The binder covers a patch on a defensin-like protein from Acorus calamus where a loop runs into a helix and another loop leads out. The patch mixes hydrophobic side chains with charged groups and exposed backbone.

Target: MEAKRAVMFMFLVIFVSWGTMKAEASPCVVESSVFKPPCLDSSSCKATCIKYDCAFDGGCGGGSDPQCFCYKRTC

Starting antibody Fv: VH: QVQLVQSGAEVKKPGSSVKVSCRASGGSTDNVYISWVRQAPGQGLEWMGGINITYGNPHYAQKFQGRVTITADASTSTAYMELSSLRSEDTAVYYCARHEVTFDIVRGSVHDEMAYWGQGTLVTVSS VL: AIRMTQSPSSVSASVGDRVTITCRASQSISNYLAWYQQKPGKAPKLLIYSASTLQSGVPSRFSGSGSGTDFTLTISSLQPEDFATYYCQQNFSVPDTFGPGTKVDIK

Structure prediction before any mutation:
């Protein structure tokens, strides 16, 4: 039963078979809906993510055209 | 033009609760962040917390955690601040303020300021 | 939380005087600093954001400077309508915090 395996993995074994996932869900990383690129100041990105993107953290990333990424508990 | 209209003055007894409303109108309806700031008579400004009206995710100053609850109703563009277990030192004017986001394209950063303020709501706590 | 301090707590000045108010943050806040003016019985009014940028409609006699931990608000020539209390506020991180205020009184 695939549903049984999915539920088992979601609580313990499924998270192990999905690799690096822990008992807690990994943070979702999404691009800020508000911050205009380029993102050169991770502190302003973090503040934007917290206030305007329902996130608990954020920071600049993405090489030559940095974007503001927000770290959310759920997507 | 952005306007913030707060509920009227209240007189409360010690140990009770008060809930102040702040209706935002004008301007963009996306990503509206409202702060609550209080000022006791003859004292400075004290940030209590804030909320993104759209997501309903509040933030609190540590001093007020456990006594303040900040909520929002996105359909009416209204934020609420409820302060419980009132004491005489909670006598103050309570302001709401709407944040405005300003982009610094040169530095690749964003600045966030309380650009618009409500008229204030006097809450008096007395026996 | 980032603690903000201001100096002086009050100043007596005459019309035409240059007034300087300082604000200090307990850690670097880059240039994420705002200044507000408040008159008795009124809500605060935003004057300066990003440490040095004037809000629309604010007279040019107001200026701001500083970065990191030390910031200054200057009124180059005090006018009768400038007698008020001035607050700094950091918007670098949540929770936002205000300085204790500086009262500018008529001499």

Every structure and binding effect described here is computed, and none is measured. Numbering is sequential along each chain rather than by an antibody scheme. Binder residues are labelled heavy or light.

The target's first loop presents Val34, Phe35, Lys36, Leu40 and Asp41, mainly to heavy CDR-H3. Its helix carries Ser43, Ser44, Ile50, Lys51 and Tyr52 and meets both chains, while Asp53 and Cys54 face heavy CDR-H2.

## Candidate 1: heavy E100Q

Heavy Glu100 sits in CDR-H3 and makes no steady target contact. Replacing it with glutamine gives a design predicted to be about equivalent to the starting one, which remains the running best. The amide makes no lasting contact either, so the charge here seems to matter little.

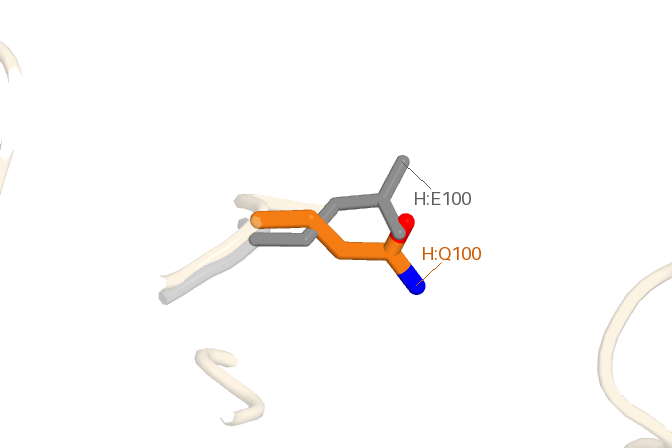
Heavy E100Q has no target residue close enough to draw; close-ups show the old side chain in gray, the new in orange and target residues in blue. In every panel, a dashed line is a polar contact in that particular model; the description keeps to bonds found in a majority of the models.

## Candidate 2: heavy N31Y + G108L

Heavy Asn31 in CDR-H1 rests against the target's Val34 and Tyr52, while heavy Gly108 in CDR-H3 hydrogen-bonds, backbone to backbone, with target Leu40 and Asp41. The calculations indicate that the pair disfavors complex formation, and it is dropped.

No reliable binding arrangement emerges. Glycine lets backbones approach closely, so leucine may crowd the pairing, but the bulkier tyrosine could also be responsible.

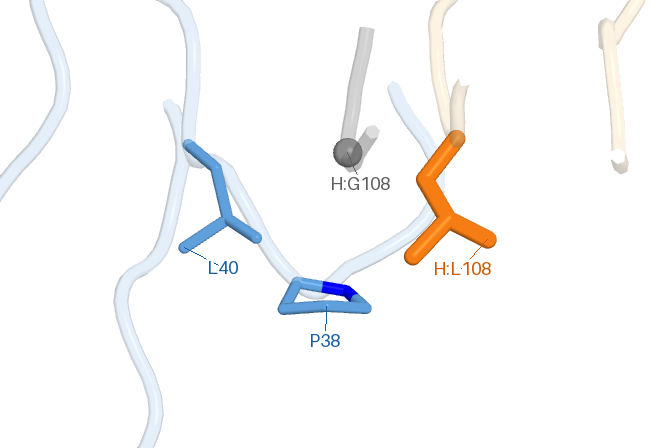
Heavy G108L, laid onto the earlier pose, beside target Pro38 and Leu40.

## Candidate 3: heavy E100Q + V101L

Heavy Glu100 has no steady partner, but its neighbor, heavy Val101, leans on the target's Tyr52. The binder bearing both substitutions is predicted to outperform the running best and takes its place.

Heavy Leu101 reaches target Val34 as well as Tyr52, although heavy Phe103 loses touch with target Phe35. Since E100Q alone changes little, the likely source of the gain is leucine, whose longer side chain spans both hydrophobic residues.

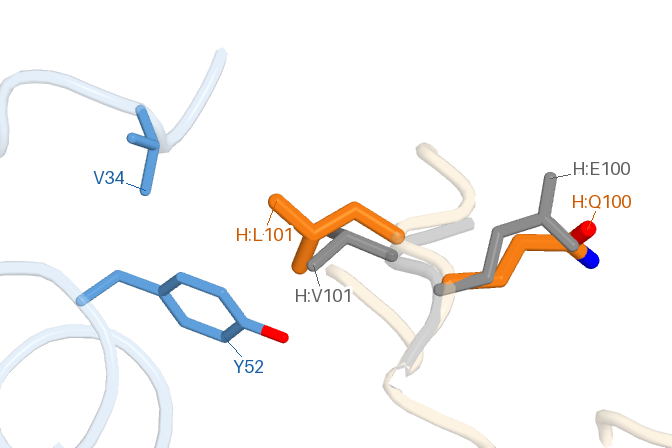
Heavy V101L and E100Q with target Val34 and Tyr52.

## Candidate 4: heavy N31H + G108Y

Rings replace heavy Asn31, beside the target's Tyr52, and heavy Gly108, the backbone partner of target Leu40 and Asp41. This sequence is predicted to bind more loosely than the running best and is set aside.

Again the complex cannot be modelled with confidence. Enlarging these two residues may leave too little room, though their effects cannot be separated.

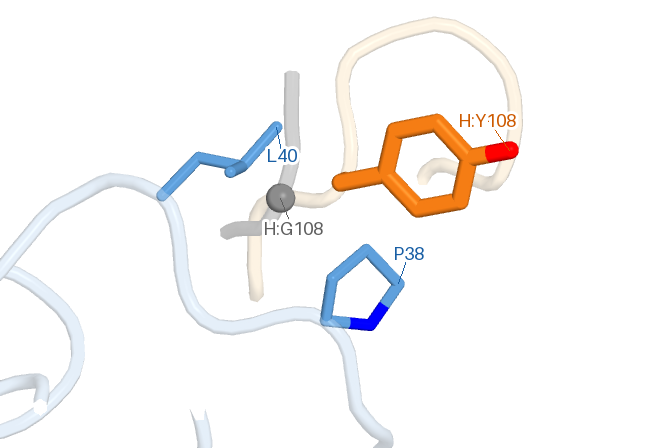
Heavy G108Y near target Pro38 and Leu40.

## Candidate 5: heavy Y33E

Heavy Tyr33 in CDR-H1 lies against the target's Lys51 and Tyr52. With glutamate in its place, the prediction is far worse than for the running best, which stands.

An acid near a lysine looks attractive, but no dependable pose results. The broad ring probably supplies packing against the lysine's hydrocarbon stem and the neighboring tyrosine that a charged group cannot replace.

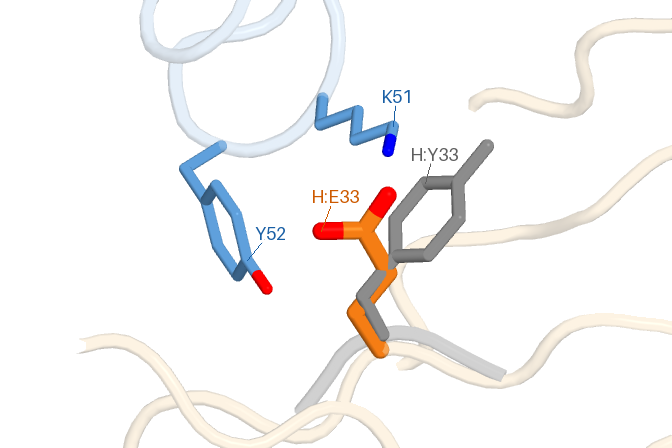
Heavy Y33E, laid onto the earlier pose, with target Lys51 and Tyr52.

## Candidate 6: light Y32S

Light Tyr32 in CDR-L1 hydrogen-bonds to the target's Asp41 and touches both Asp41 and Ser44. The calculations find serine roughly neutral toward complex formation, so the running best is unchanged.

Serine keeps no steady contact with the target. The tyrosine apparently contributes little overall, perhaps because water serves these polar partners about as well.

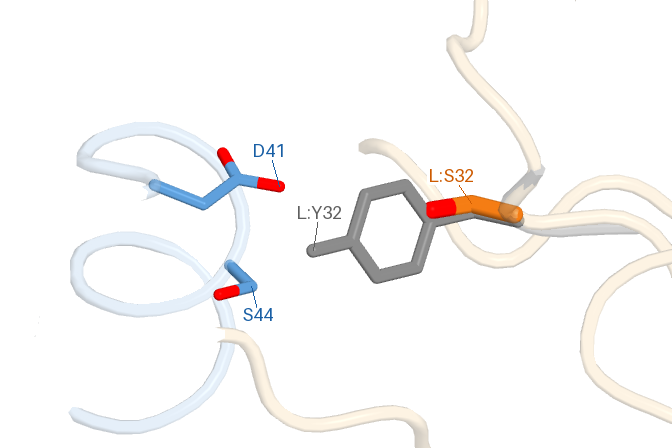
Light Y32S with target Asp41 and Ser44.

## Candidate 7: light Y32H + F92L

Light Tyr32 meets the target's Asp41 and Ser44, and light Phe92 in CDR-L3 rests on target Ser43. The binder bearing this pair is predicted to outperform the running best, and both substitutions carry forward.

Light His32 retains the hydrogen bond to Asp41 without the packing, and light Leu92 still touches Ser43. Smaller side chains may fit this polar end of the helix more comfortably, but no new contact explains the gain, and neither substitution can take the credit alone.

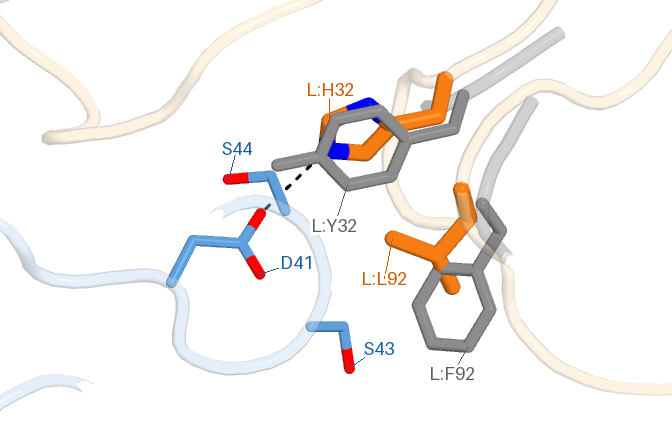
Light Y32H and F92L with target Asp41, Ser43 and Ser44.

## Candidate 8: heavy Y55V

Heavy Tyr55 in CDR-H2 covers the target's Asp53 and Cys54. The sequence containing valine is expected to bind more loosely than the running best and is not kept.

Valine reaches only Cys54. Nearby contacts rearrange: heavy Asn52 gains a hydrogen bond to the backbone of target Tyr52, while heavy Asn31 loses its own. The short side chain probably covers too little of this loop.

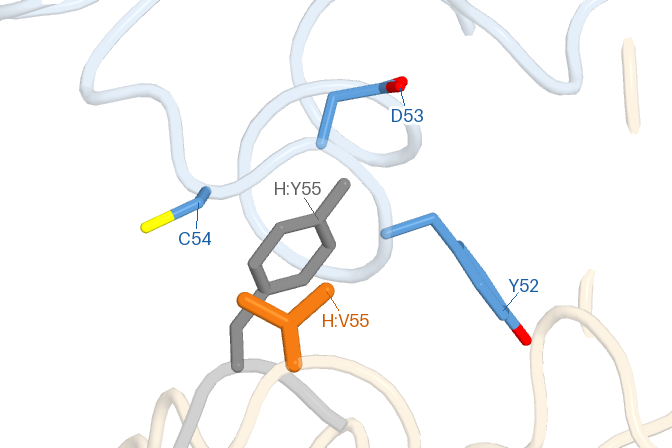
Heavy Y55V with target Tyr52, Asp53 and Cys54.

## Candidate 9: heavy Y33I + F103D

Heavy Tyr33 sits against the target's Lys51 and Tyr52, and heavy Phe103 in CDR-H3 against target Lys36. Together the substitutions are predicted to be far worse than the running best and are discarded.

Heavy Asp103 forms a salt bridge with Lys36, but heavy Ile33 touches only Tyr52. Heavy Asn31 and Asn52 also lose their hydrogen bonds to the helix backbone. The new charge pair seems unable to offset the lost rings and bonds.

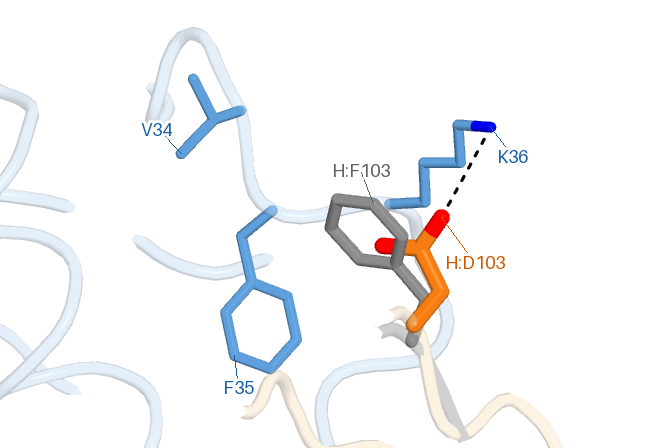
Heavy F103D with target Val34, Phe35 and Lys36.

## Candidate 10: heavy R107I + S109V

In CDR-H3, heavy Arg107 only grazes the target's Leu40, and heavy Ser109 nestles against target Asp41. The calculations indicate that the pair strongly disfavors complex formation, so the running best stays.

The contacts hardly change and do not explain the drop. Two beta-branched residues flanking heavy Gly108 might strain the loop, or valine might be a poor neighbor for a carboxylate.

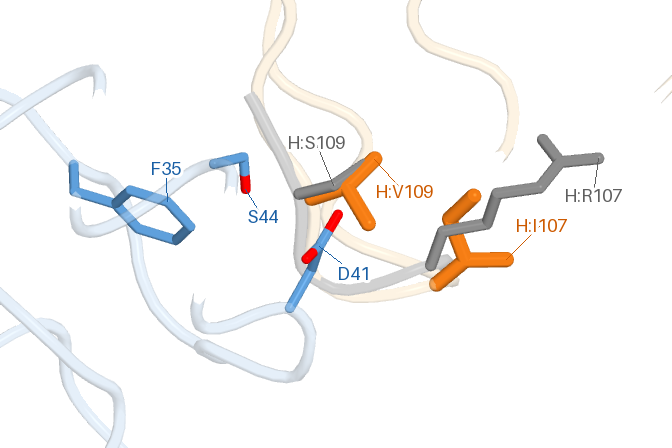
Heavy S109V and R107I with target Phe35, Asp41 and Ser44.

## Candidate 11: heavy N57E

Heavy Asn57 in CDR-H2 touches the target's Cys54. The binder bearing glutamate here is predicted to underperform the running best and goes no further.

Glutamate keeps that contact but finds no salt bridge. Heavy Asn31 and Tyr55 gain some packing, while Asn31 loses its hydrogen bond to the backbone of target Tyr52. That loss, or an unpaired charge near the loop carrying target Asp53, may be the cost.

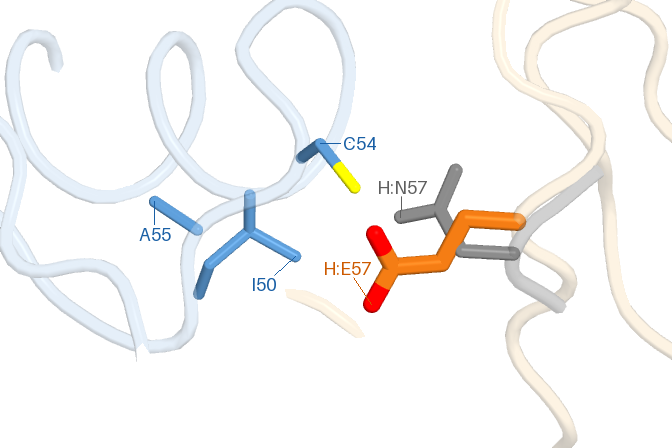
Heavy N57E with target Ile50, Cys54 and Ala55.

## Candidate 12: heavy V110A

Heavy Val110 in CDR-H3 presses on the target's Phe35, and its backbone hydrogen-bonds to target Ser44. The sequence containing alanine is predicted to bind more tightly and becomes the running best.

Alanine preserves both interactions, so the contacts alone do not account for the improvement. A methyl group may be all this spot needs, letting the loop settle with less crowding.

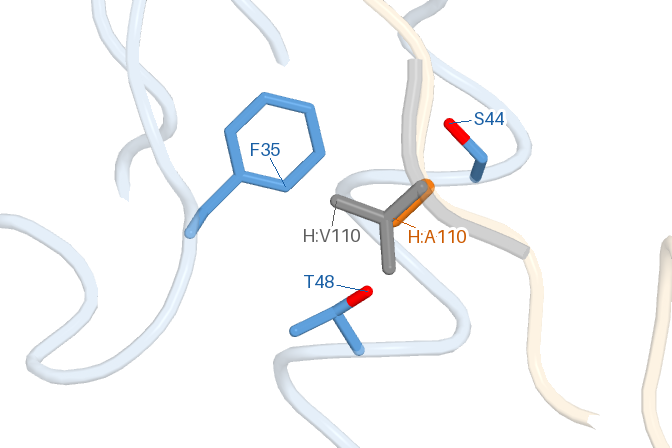
Heavy V110A with target Phe35, Ser44 and Thr48.

## Candidate 13: heavy V32I

Heavy Val32 in CDR-H1 has no steady contact with the target. With isoleucine, the prediction is about level with the running best, which is retained. The extra carbon does not reach the target, which probably explains the lack of effect.

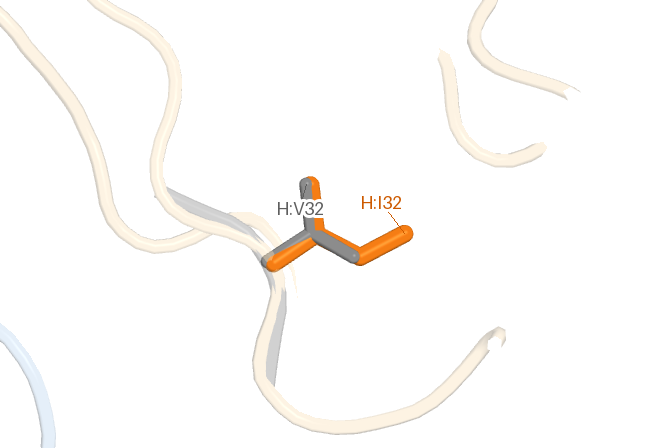
Heavy V32I, with no target residue close enough to draw.

## Candidate 14: heavy Y33F + light D96F

Heavy Tyr33 lies along the target's Lys51 and Tyr52, while light Asp96 in CDR-L3 forms a salt bridge with the same lysine. The calculations indicate that two phenylalanines here strongly disfavor complex formation, and neither is kept.

The model yields no trustworthy pose. Heavy position 33 keeps its ring, so suspicion falls on the lost charge partner for Lys51, though the missing tyrosine hydroxyl could matter too.

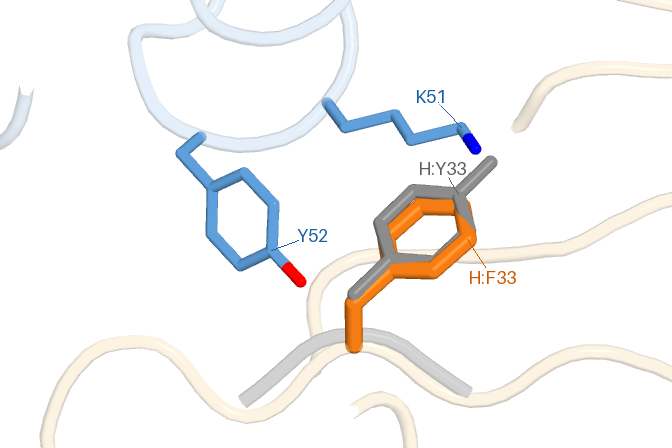
Heavy Y33F, laid onto the earlier pose, with target Lys51 and Tyr52.

## Candidate 15: heavy T29L + light S93D

Neither heavy Thr29 in CDR-H1 nor light Ser93 in CDR-L3 steadily touches the target. The binder bearing both substitutions is predicted to perform like the running best and does not replace it. Both new side chains stay out of contact, a reminder that a CDR position need not be an interface position.

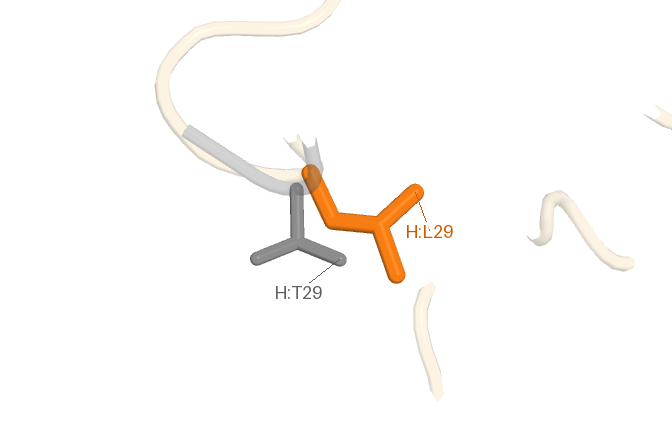
Heavy T29L, with no target residue within drawing range.

## Candidate 16: heavy F103Y + light D96N

In the running best, heavy Phe103 spans the target's Val34, Phe35 and Lys36, and light Asp96 pairs with target Lys51. The new sequence is expected to bind far more loosely and is dropped.

Heavy Tyr103 touches only Lys36, light Asn96 offers Lys51 a hydrogen bond in place of the salt bridge, and heavy Asn31 loses its bond to the target backbone. Both substitutions look conservative, yet the lost hydrophobic packing and the lost charge could each be costly.

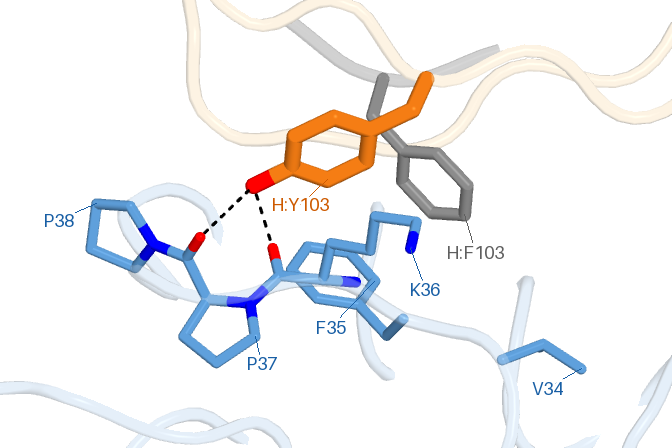
Heavy F103Y beside the target loop from Val34 to Pro38.

## Candidate 17: heavy G108N + S109D

Heavy Gly108 pairs with the backbone of the target's Leu40 and Asp41, and heavy Ser109 touches that aspartate. The prediction for these substitutions is far worse than for the running best, which stands.

Heavy Asn108 gains packing on target Pro38 and Leu40 but keeps the backbone pairing only with Leu40. Heavy Asp109 brings a negative charge close to Asp41, and heavy Leu101 slips off target Val34. Repulsion and disturbed backbone pairing are both plausible causes.

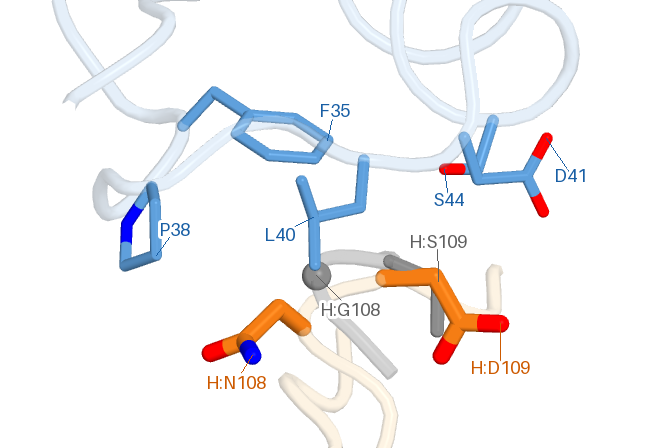
Heavy G108N and S109D with target Phe35, Pro38, Leu40, Asp41 and Ser44.

## Candidate 18: heavy N57W + light D96Y

Heavy Asn57 rests on the target's Cys54, and light Asp96 balances the charge of target Lys51. The calculations indicate that this pair strongly disfavors complex formation, leaving the running best in place.

Tryptophan still touches only Cys54, and heavy Tyr55 loses target Asp53. Light Tyr96 hydrogen-bonds to Lys51, and heavy Asp112 packs closer to that lysine. Every candidate lacking light Asp96 fares far worse in the predictions, which points to its salt bridge, although each also carries a second substitution.

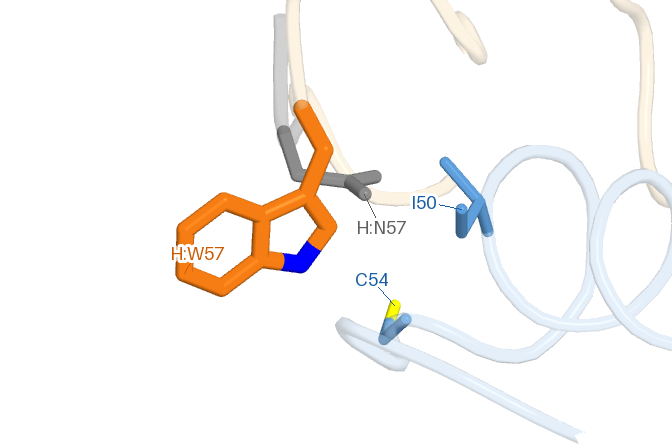
Heavy N57W with target Ile50 and Cys54.

## The final design and its target

The overall best is candidate 12, combining heavy E100Q + V101L + V110A with light Y32H + F92L. It is predicted to bind far better than the starting design, and its interface is modelled with confidence.

Final sequence: VH: QVQLVQSGAEVKKPGSSVKVSCRASGGSTDNVYISWVRQAPGQGLEWMGGINITYGNPHYAQKFQGRVTITADASTSTAYMELSSLRSEDTAVYYCARHQLTFDIVRGSAHDEMAYWGQGTLVTVSS VL: AIRMTQSPSSVSASVGDRVTITCRASQSISNHLAWYQQKPGKAPKLLIYSASTLQSGVPSRFSGSGSGTDFTLTISSLQPEDFATYYCQQNLSVPDTFGPGTKVDIK

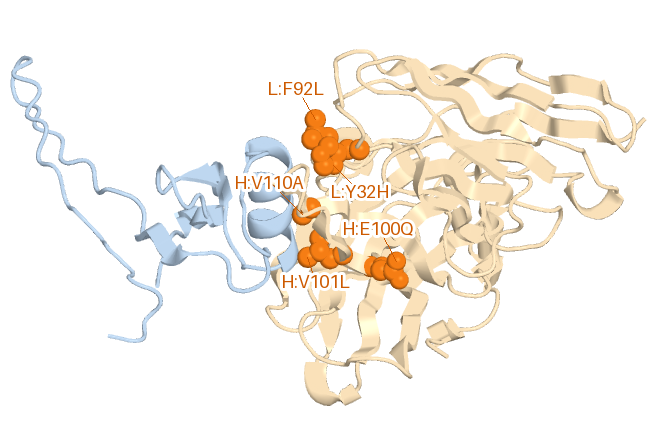
The final complex, with the target in pale blue, the binder in pale orange and side chains that differ from the start as orange spheres.

The predictions favor a binder that surrounds the target's Lys51 and Tyr52. Heavy Tyr33 lays a ring across both, light Asp96 and heavy Asp112 form salt bridges with the lysine, and heavy Asn31, Asn52 and His59 hydrogen-bond to the helix backbone. Hydrophobic reach suits the neighboring surface, with leucine at heavy 101 and phenylalanine at heavy 103 meeting target Val34. Tyrosine at heavy 55 covers target Asp53 and Cys54.

Around target Phe35, Leu40, Asp41 and Ser44, the predictions favor small residues: glycine, serine and alanine at heavy 108 to 110. Histidine at light 32 and leucine at light 92 suit the polar start of the helix, at least as a pair.

They disfavor an acid at heavy 33 or 57 and a short side chain at heavy 55. On the evidence of paired substitutions, they also argue against removing the charge at light 96, enlarging heavy Gly108, or putting an acid or a branched hydrophobe at heavy 109, beside the target's Asp41.